User: The target is an SH3 domain-containing protein from Bacilli, possibly a single domain of it, and the binder is a nanobody. Where do they meet?

Target sequence: MQLKVVENHDGEGIFPTFKKGTLVQEPTPCSHYAHWVSVTIDGHSTYISEDYIDGELLNCDYNPTELITKKGEKVQLLLAVYEWALVKNELGAVGWLPFAKLTSCQA

Starting nanobody: ELQLVESGGGLVQAGGSLTVSCAASGRGFSKYFMGWSRQAPGKERELVAGITSRGFAFYADSVKGRFTISRDNAKNTLYLQMNSLKPEDTAMYYCAAYRPIVGIEDLLDEADYWGQGTQVTVSG

Structure prediction before any mutation:
Amino acid sequence: MQLKVVENHDGEGIFPTFKKGTLVQEPTPCSHYAHWVSVTIDGHSTYISEDYIDGELLNCDYNPTELITKKGEKVQLLLAVYEWALVKNELGAVGWLPFAKLTSCQA
Amino acid sequence: ELQLVESGGGLVQAGGSLTVSCAASGRGFSKYFMGWSRQAPGKERELVAGITSRGFAFYADSVKGRFTISRDNAKNTLYLQMNSLKPEDTAMYYCAAYRPIVGIEDLLDEADYWGQGTQVTVSG
Repeated sequence: MQLKVVENHDGEGIFPTFKKGTLVQEPTPCSHYAHWVSVTIDGHSTYISEDYIDGELLNCDYNPTELITKKGEKVQLLLAVYEWALVKNELGAVGWLPFAKLTSCQA
Repeated sequence: ELQLVESGGGLVQAGGSLTVSCAASGRGFSKYFMGWSRQAPGKERELVAGITSRGFAFYADSVKGRFTISRDNAKNTLYLQMNSLKPEDTAMYYCAAYRPIVGIEDLLDEADYWGQGTQVTVSG
């Protein structure tokens, strides 16, 4: 599924991949995105879907890195999580983008 | 738990248009991602279109520009408008509901609920 970026996205930097079973601390609901929480994982402040947390632990490997993109870039949709998309660009880089900055490339 | 029932299938001439619908009963329709898949005789089932709970639509390359997926959360109904139909669009069309966390490569295997399908036949 190919999508097109309609607004530049700069992201909040690069995060490591957090492993399944890592402790998730201080979950606080995000007011902008239902089902997302602000958390601390291994000393990193980031956001995660509440569905990736089982008890106090990650239930899967998770990398919250957002993809840095320019308007007009094409990306492949890999995973849809509520209002966020995990996407892969033409260079093979993988990261998160909000669906609000994407379009379906429908002709 | 949702129950999904498709309708609106039928026979149509090539170049024609048809809308298929999926009525959902049960709880929580507005929170699911929804999709249409199809299976032609002798072929594997394929994803046609998906739509998020907030209404972001995405399409298989084979139907881009011809098909439009939409949803009406007040009526618990999913739609597929099919224009410029081709004989190769002939298939059983299935409605599916997904939790709002879904891998695109795994959509066929990750549906929580499936309808029983509606037949679309496009004659040349």

Advisor: The site is largely hydrophobic. It includes the target's strand from Leu77 to Val81, the loop residues Tyr82 and Glu83 just beyond it, and a patch around Met1, Leu3, Phe99 and Leu102. The nanobody's CDR3 loop makes backbone hydrogen bonds along the strand, CDR1 meets its far end, and CDR2 covers the patch and reaches Glu83. Numbering is sequential along each chain, with no antibody scheme. Every structure and binding effect described here is computed, not measured.

Each mutant is compared with the parent sequence, meaning the best design so far.

User: Is F58V together with V102Y bad news for binding?

Advisor: Yes, very bad news in the prediction. In the parent sequence, CDR2's Phe58 rests against target Met1 and Leu77, while CDR3's Val102 makes a backbone hydrogen bond with target Ala80. The mutant has no reliable modelled pose. Valine may leave a gap or tyrosine may crowd the strand, but the effects cannot be separated.

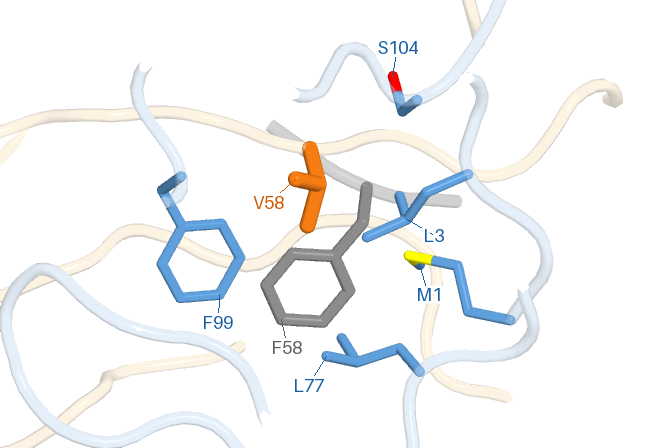
F58V is shown near target Met1, Leu77 and Phe99, with the old side chain gray, the new one orange and target residues blue. These views use one predicted model apiece and draw its polar contacts as dashes; some don't hold up in repeat predictions, and the text doesn't count them.

User: Identify the impact of I104L on binding strength.

Advisor: Predicted binding strength decreases. Ile104 in CDR3 nestles against target Met1, Leu77 and Leu78, and shares a backbone hydrogen bond with Leu78. With leucine, the nanobody cannot be placed with confidence. The side chains are equal in size, so the position of the branch probably matters.

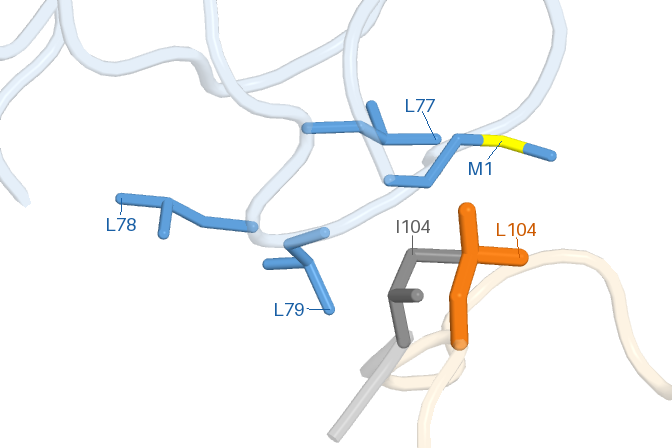
I104L is shown beside target Met1, Leu77, Leu78 and Leu79.

User: Give me a call on R54Y with I104L: keep, cut, or indifferent?

Advisor: Cut; modelled binding worsens. CDR2 gives up the salt bridge from Arg54 to target Glu83, and the new pose is uncertain. Since I104L is unfavorable alone, this says little about Tyr54 itself.

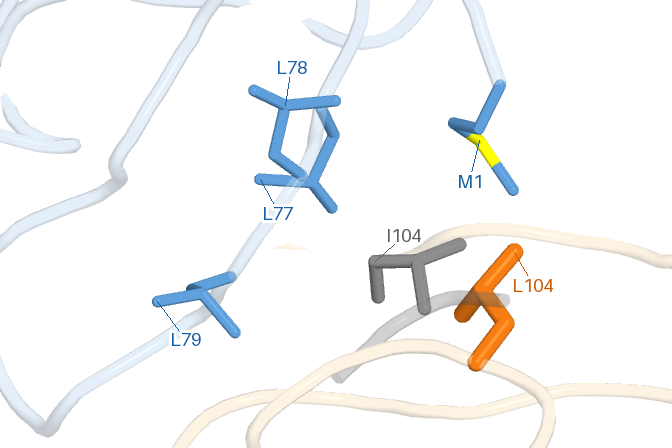
The I104L mutation of this pair appears with target Met1 and Leu77 to Leu79.

User: Tell me plainly whether E105H helps or harms binding.

Advisor: It harms predicted binding. Glu105 in CDR3 only grazes target Leu78, and the histidine mutant has no dependable pose. So light a contact does not explain the loss.

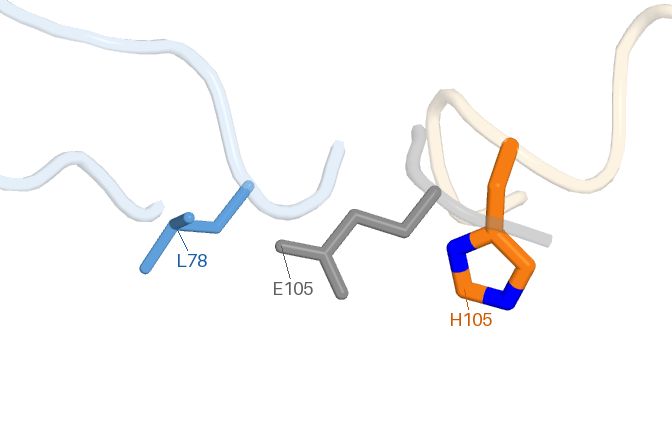
E105H is shown next to target Leu78.

User: Is combining F33Y and I101L bad news?

Advisor: Yes, computed binding is far weaker. CDR1's Phe33 normally lies against target Ala80 and Tyr82, and CDR3's Ile101 against target Asp51, Val81 and Tyr82. Both mutations look conservative, yet no convincing complex emerges. The added hydroxyl, the shifted branch or both could be responsible.

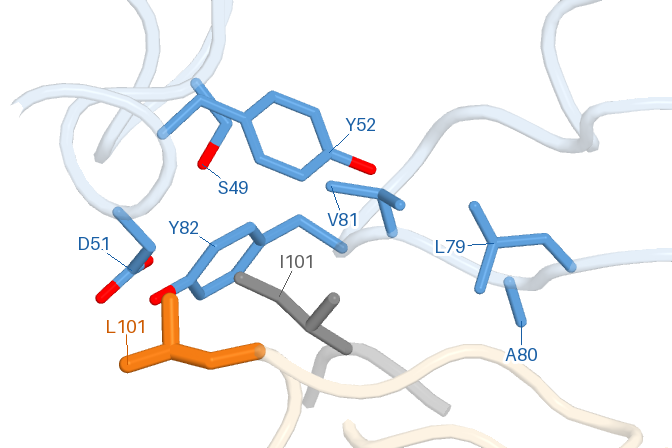
I101L is overlaid on the parent's pose, near target Asp51, Val81 and Tyr82.

User: What is the impact of R54N plus I104Y?

Advisor: Predicted binding strength drops sharply. Asparagine cannot keep the salt bridge to target Glu83, and tyrosine brings a large, polar-tipped ring to the spot beside target Leu77 and Leu78. Either might hurt, but the mutant's placement is too uncertain to show its contacts.

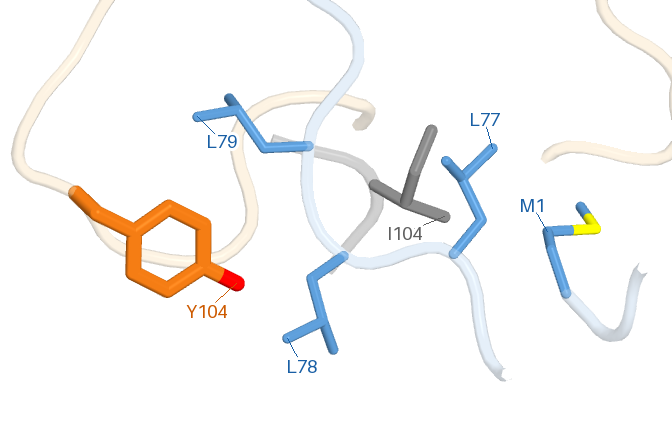
I104Y is overlaid on the parent's pose, beside target Met1 and Leu77 to Leu79.

User: Keep, cut, or indifferent on Y59R?

Advisor: Cut; binding is expected to worsen greatly. Tyr59 in CDR2 only brushes target Met1, Ser104 and Gln106, and the arginine mutant lacks a trustworthy pose. These contacts leave the size of the loss unexplained.

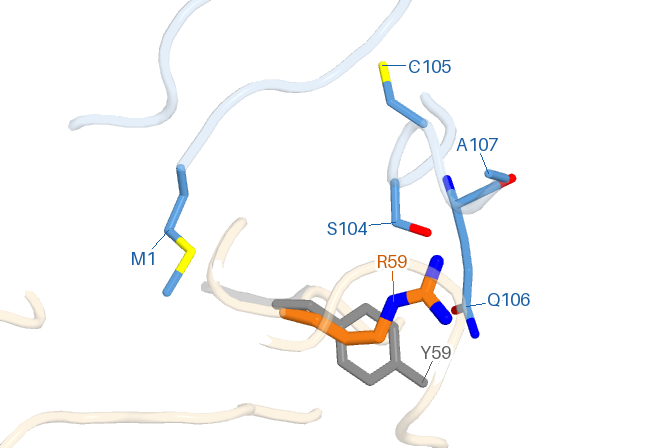
Y59R is overlaid on the parent's pose, near target Met1, Ser104 and Gln106.

User: Do G103R and D106K together help or harm?

Advisor: They help predicted binding, and both enter the parent sequence. In CDR3, Gly103 scarcely reaches target Leu78 and Leu79, whereas Arg103 lies against Leu79, plausibly using the hydrocarbon part of its side chain. Binder position 106 has no lasting target contact as aspartate or lysine. The pair also makes the loop more positive, and neither mutation can take the credit alone.

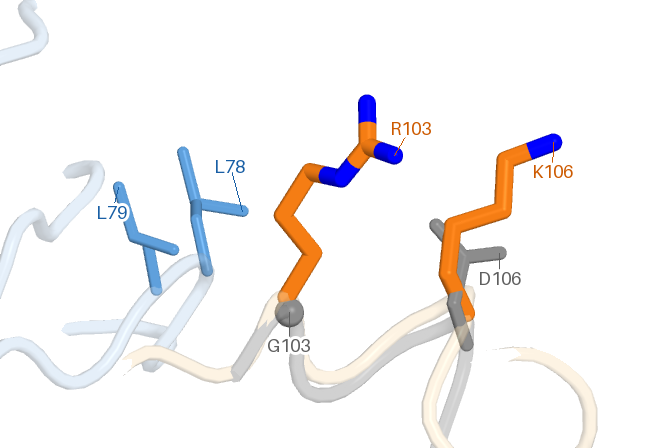
G103R and D106K are shown with target Leu78 and Leu79.

User: Is F33Y by itself bad news for this new parent?

Advisor: Yes, modelled binding is much worse. Binder Phe33 sits against target Ala80 and Tyr82, but with tyrosine no reliable arrangement appears. The only addition is a hydroxyl, which suggests that this spot lacks either room or a hydrogen-bond partner for it.

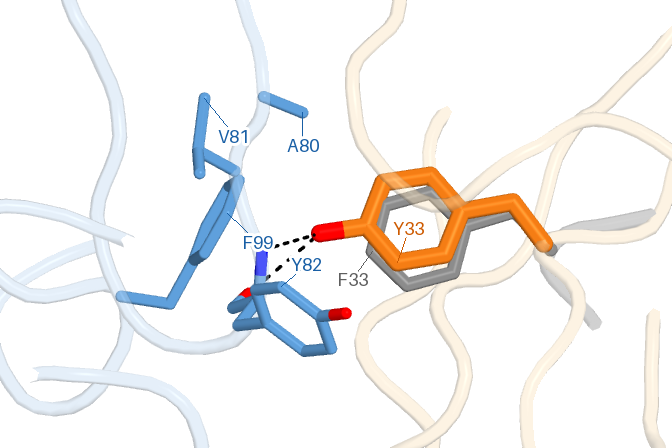
F33Y is shown among target Ala80, Val81, Tyr82 and Phe99.

User: Identify the impact of F58Y with I104L.

Advisor: Computed binding strength decreases greatly. Binder Phe58 and Ile104 both lean on target Met1 and Leu77, so the mutations alter a shared hydrophobic patch, and the resulting pose is doubtful. I104L is unfavorable in the starting design, and the hydroxyl's share of this loss is unknown.

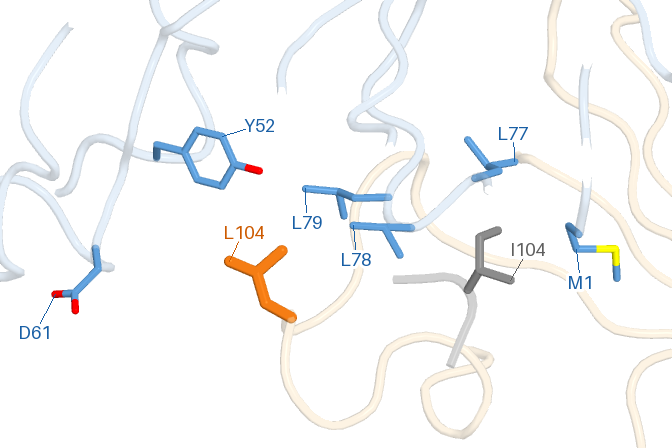
I104L is overlaid on the parent's pose, with target Met1, Leu77 and Leu78 nearby.

User: What is your call on F56I with I104F?

Advisor: Cut; predicted binding is far poorer. CDR2's Phe56 spans target Leu3, Phe99, Leu102 and Thr103, while Ile56 reaches only Phe99. Binder Phe104 keeps the backbone bond to target Leu78 and lies along Leu77 to Ala80, but leaves Met1. Losing the broad ring at 56 is a plausible cause, though it is not isolated.

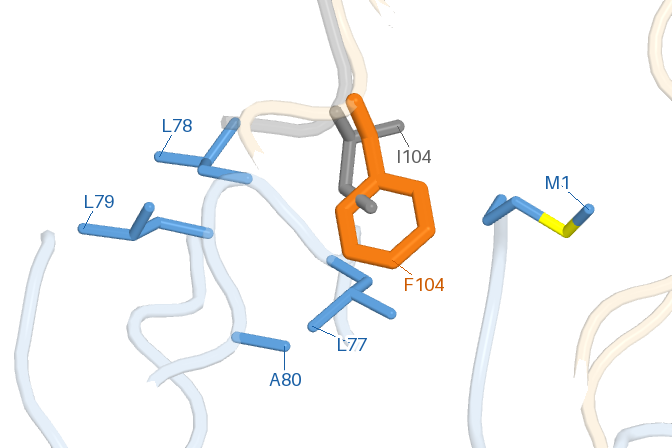
I104F is shown with target Met1 and Leu77 to Ala80.

User: Tell me plainly whether R54Y alone helps or harms.

Advisor: It helps greatly in the prediction, and joins the parent sequence. Binder Tyr54 gives up the salt bridge but stays against target Glu83 and adds contact with Tyr82. Aromatic packing may be worth more here than a charge pair competing with water.

The interface also shifts. Binder Lys64, Pro100 and Ile101 gain contact with target Gln106, Asp51 and Tyr52, respectively. Target Tyr82 loses its contact with binder Phe33 and its backbone bond to Pro100, and binder Leu47 leaves target Met1. The earlier pairing with I104L evidently masks a useful mutation, although the parent differs too.

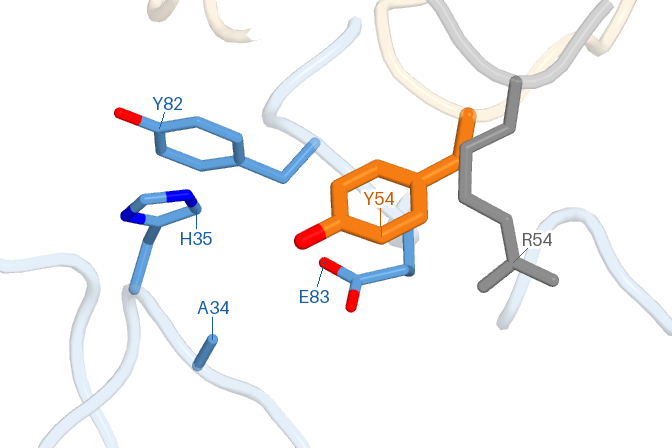
R54Y is shown with target Ala34, His35, Tyr82 and Glu83.

User: Is S53F bad news for binding?

Advisor: Yes, a large loss is predicted. Ser53 in CDR2 hardly meets target Tyr82, while phenylalanine presses against both His35 and Tyr82. However, binder Ile104 loses the contact with target Leu79 that it has in the current parent. The bulky ring may gain local contact at the expense of the overall fit.

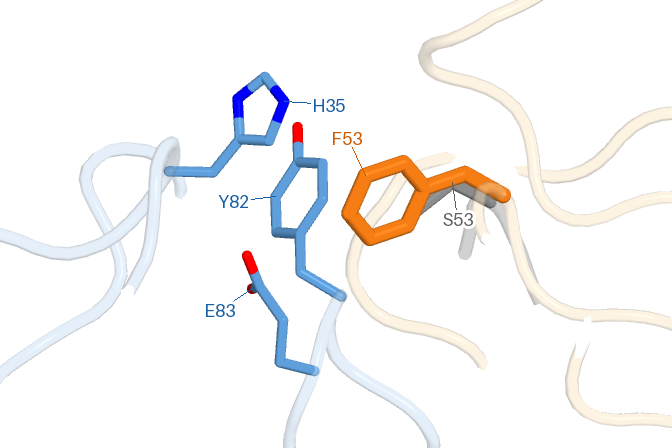
S53F is shown near target His35, Tyr82 and Glu83.

User: How does A57L affect binding strength?

Advisor: Modelled strength falls steeply. Ala57 in CDR2 just skims target Ser104, and leucine finds no consistent partner, although neighboring binder Phe58 gains contact with target Phe99. The contacts offer no clear reason for the drop.

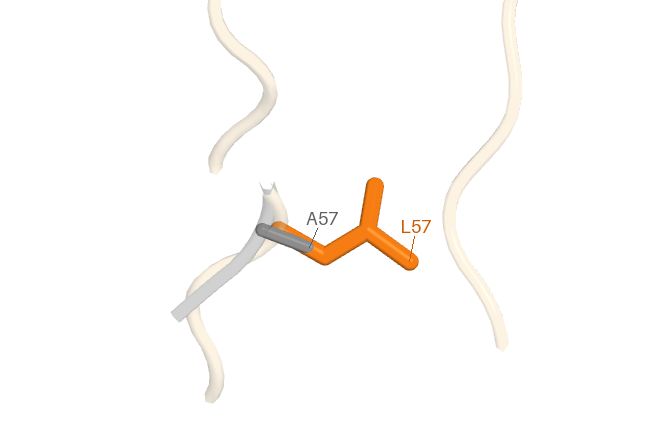
A57L is shown with no target residue close enough to draw.

User: Give me a call on I104Y alone.

Advisor: Cut; computed binding worsens severely. Binder Ile104 now lies along target Leu77, Leu78 and Leu79. Tyrosine only grazes Leu78 and loses the backbone hydrogen bond, while binder Val102 stops packing against target Ala80. The ring probably keeps CDR3 from settling along the strand.

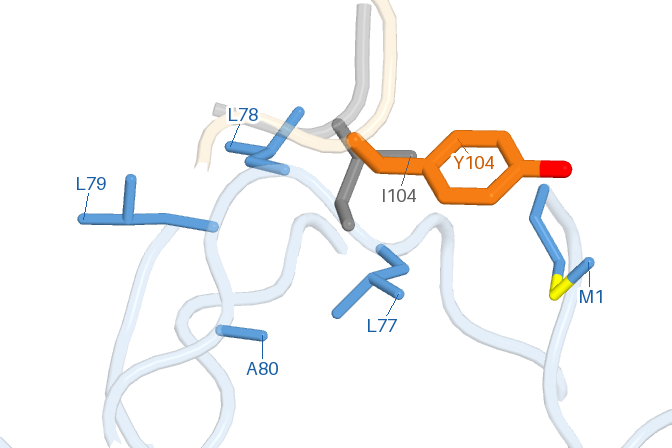
I104Y is shown beside target Met1 and Leu77 to Ala80.

User: Does Y59K help or harm?

Advisor: Neither, really; predicted binding is about the same, and the parent sequence keeps Tyr59. Both side chains make only glancing contact with target Met1. Lysine's tolerance suggests that positive charge alone does not explain the Y59R result, though that mutant has a different parent.

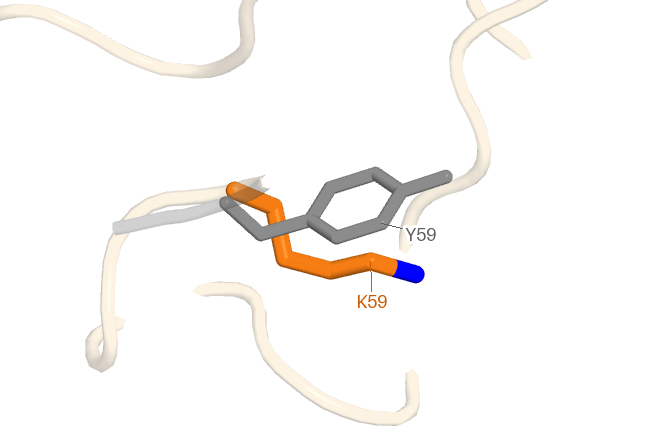
Y59K is shown with no target residue within drawing range.

User: Is F33S bad news?

Advisor: Yes, binding is expected to be far weaker. Binder Phe33 rests on target Ala80, whereas serine holds no stable contact. Binder Phe58, Lys64 and Ile104 also lose their respective contacts with target Leu77, Gln106 and Leu79. With tyrosine also disfavored, this position seems to need hydrophobic bulk without a polar tip.

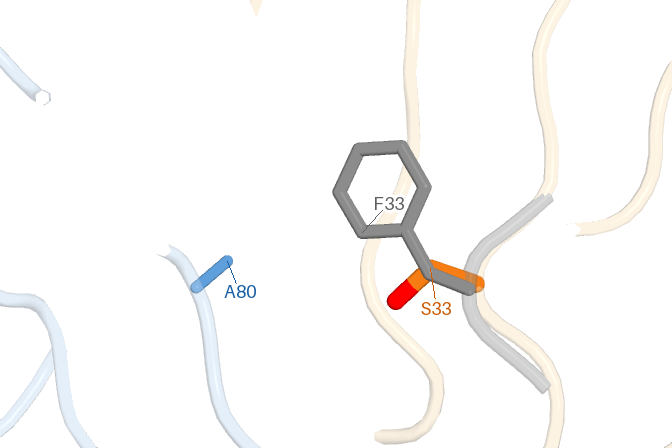
F33S is shown next to target Ala80.

User: Which design ranks best overall?

Advisor: It is the one carrying R54Y, G103R and D106K. Its predicted binding is far better than the starting design's, and its interface is modelled with confidence.

Final nanobody: ELQLVESGGGLVQAGGSLTVSCAASGRGFSKYFMGWSRQAPGKERELVAGITSYGFAFYADSVKGRFTISRDNAKNTLYLQMNSLKPEDTAMYYCAAYRPIVRIEKLLDEADYWGQGTQVTVSG

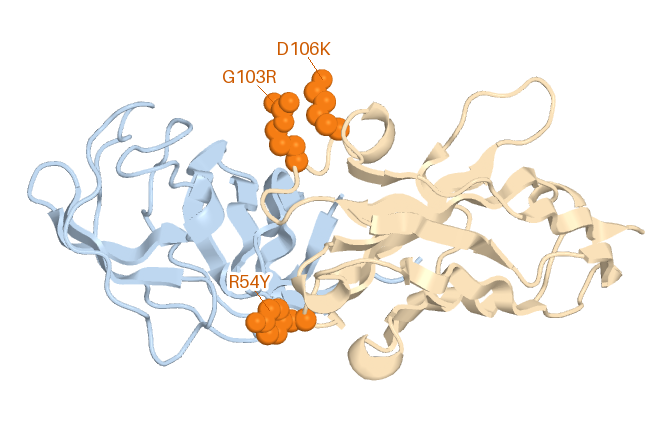
The whole final complex is shown with the target pale blue, the binder pale orange and the side chains that differ from the start as orange spheres.

User: What does this target want from a binder?

Advisor: The predictions favor a CDR3 that pairs with the target's strand, through backbone bonds from binder Val102 to target Ala80 and from binder Ile104 to target Leu78. Isoleucine is preferred to leucine or tyrosine at 104. Binder Pro100 and Ile101 add nonpolar packing around target Asp51, Tyr52, Val81 and Tyr82. Arg103 and Lys106 in the binder are favored as a pair, though only the arginine makes steady contact.

Around that loop, the predictions favor aromatic side chains: binder Phe33 against target Ala80, and binder Tyr54 in place of arginine against target Tyr82 and Glu83. Binder Phe56 and Phe58 cover the target's hydrophobic surface around Phe99 and Leu77, though the case for keeping them comes from double mutants.

In the binder, the predictions argue against a hydroxyl or a small polar residue at 33, phenylalanine at 53, leucine at 57, arginine at 59 and histidine at 105. Several of those positions hardly touch the target, so light contact is no assurance that a residue is free to change.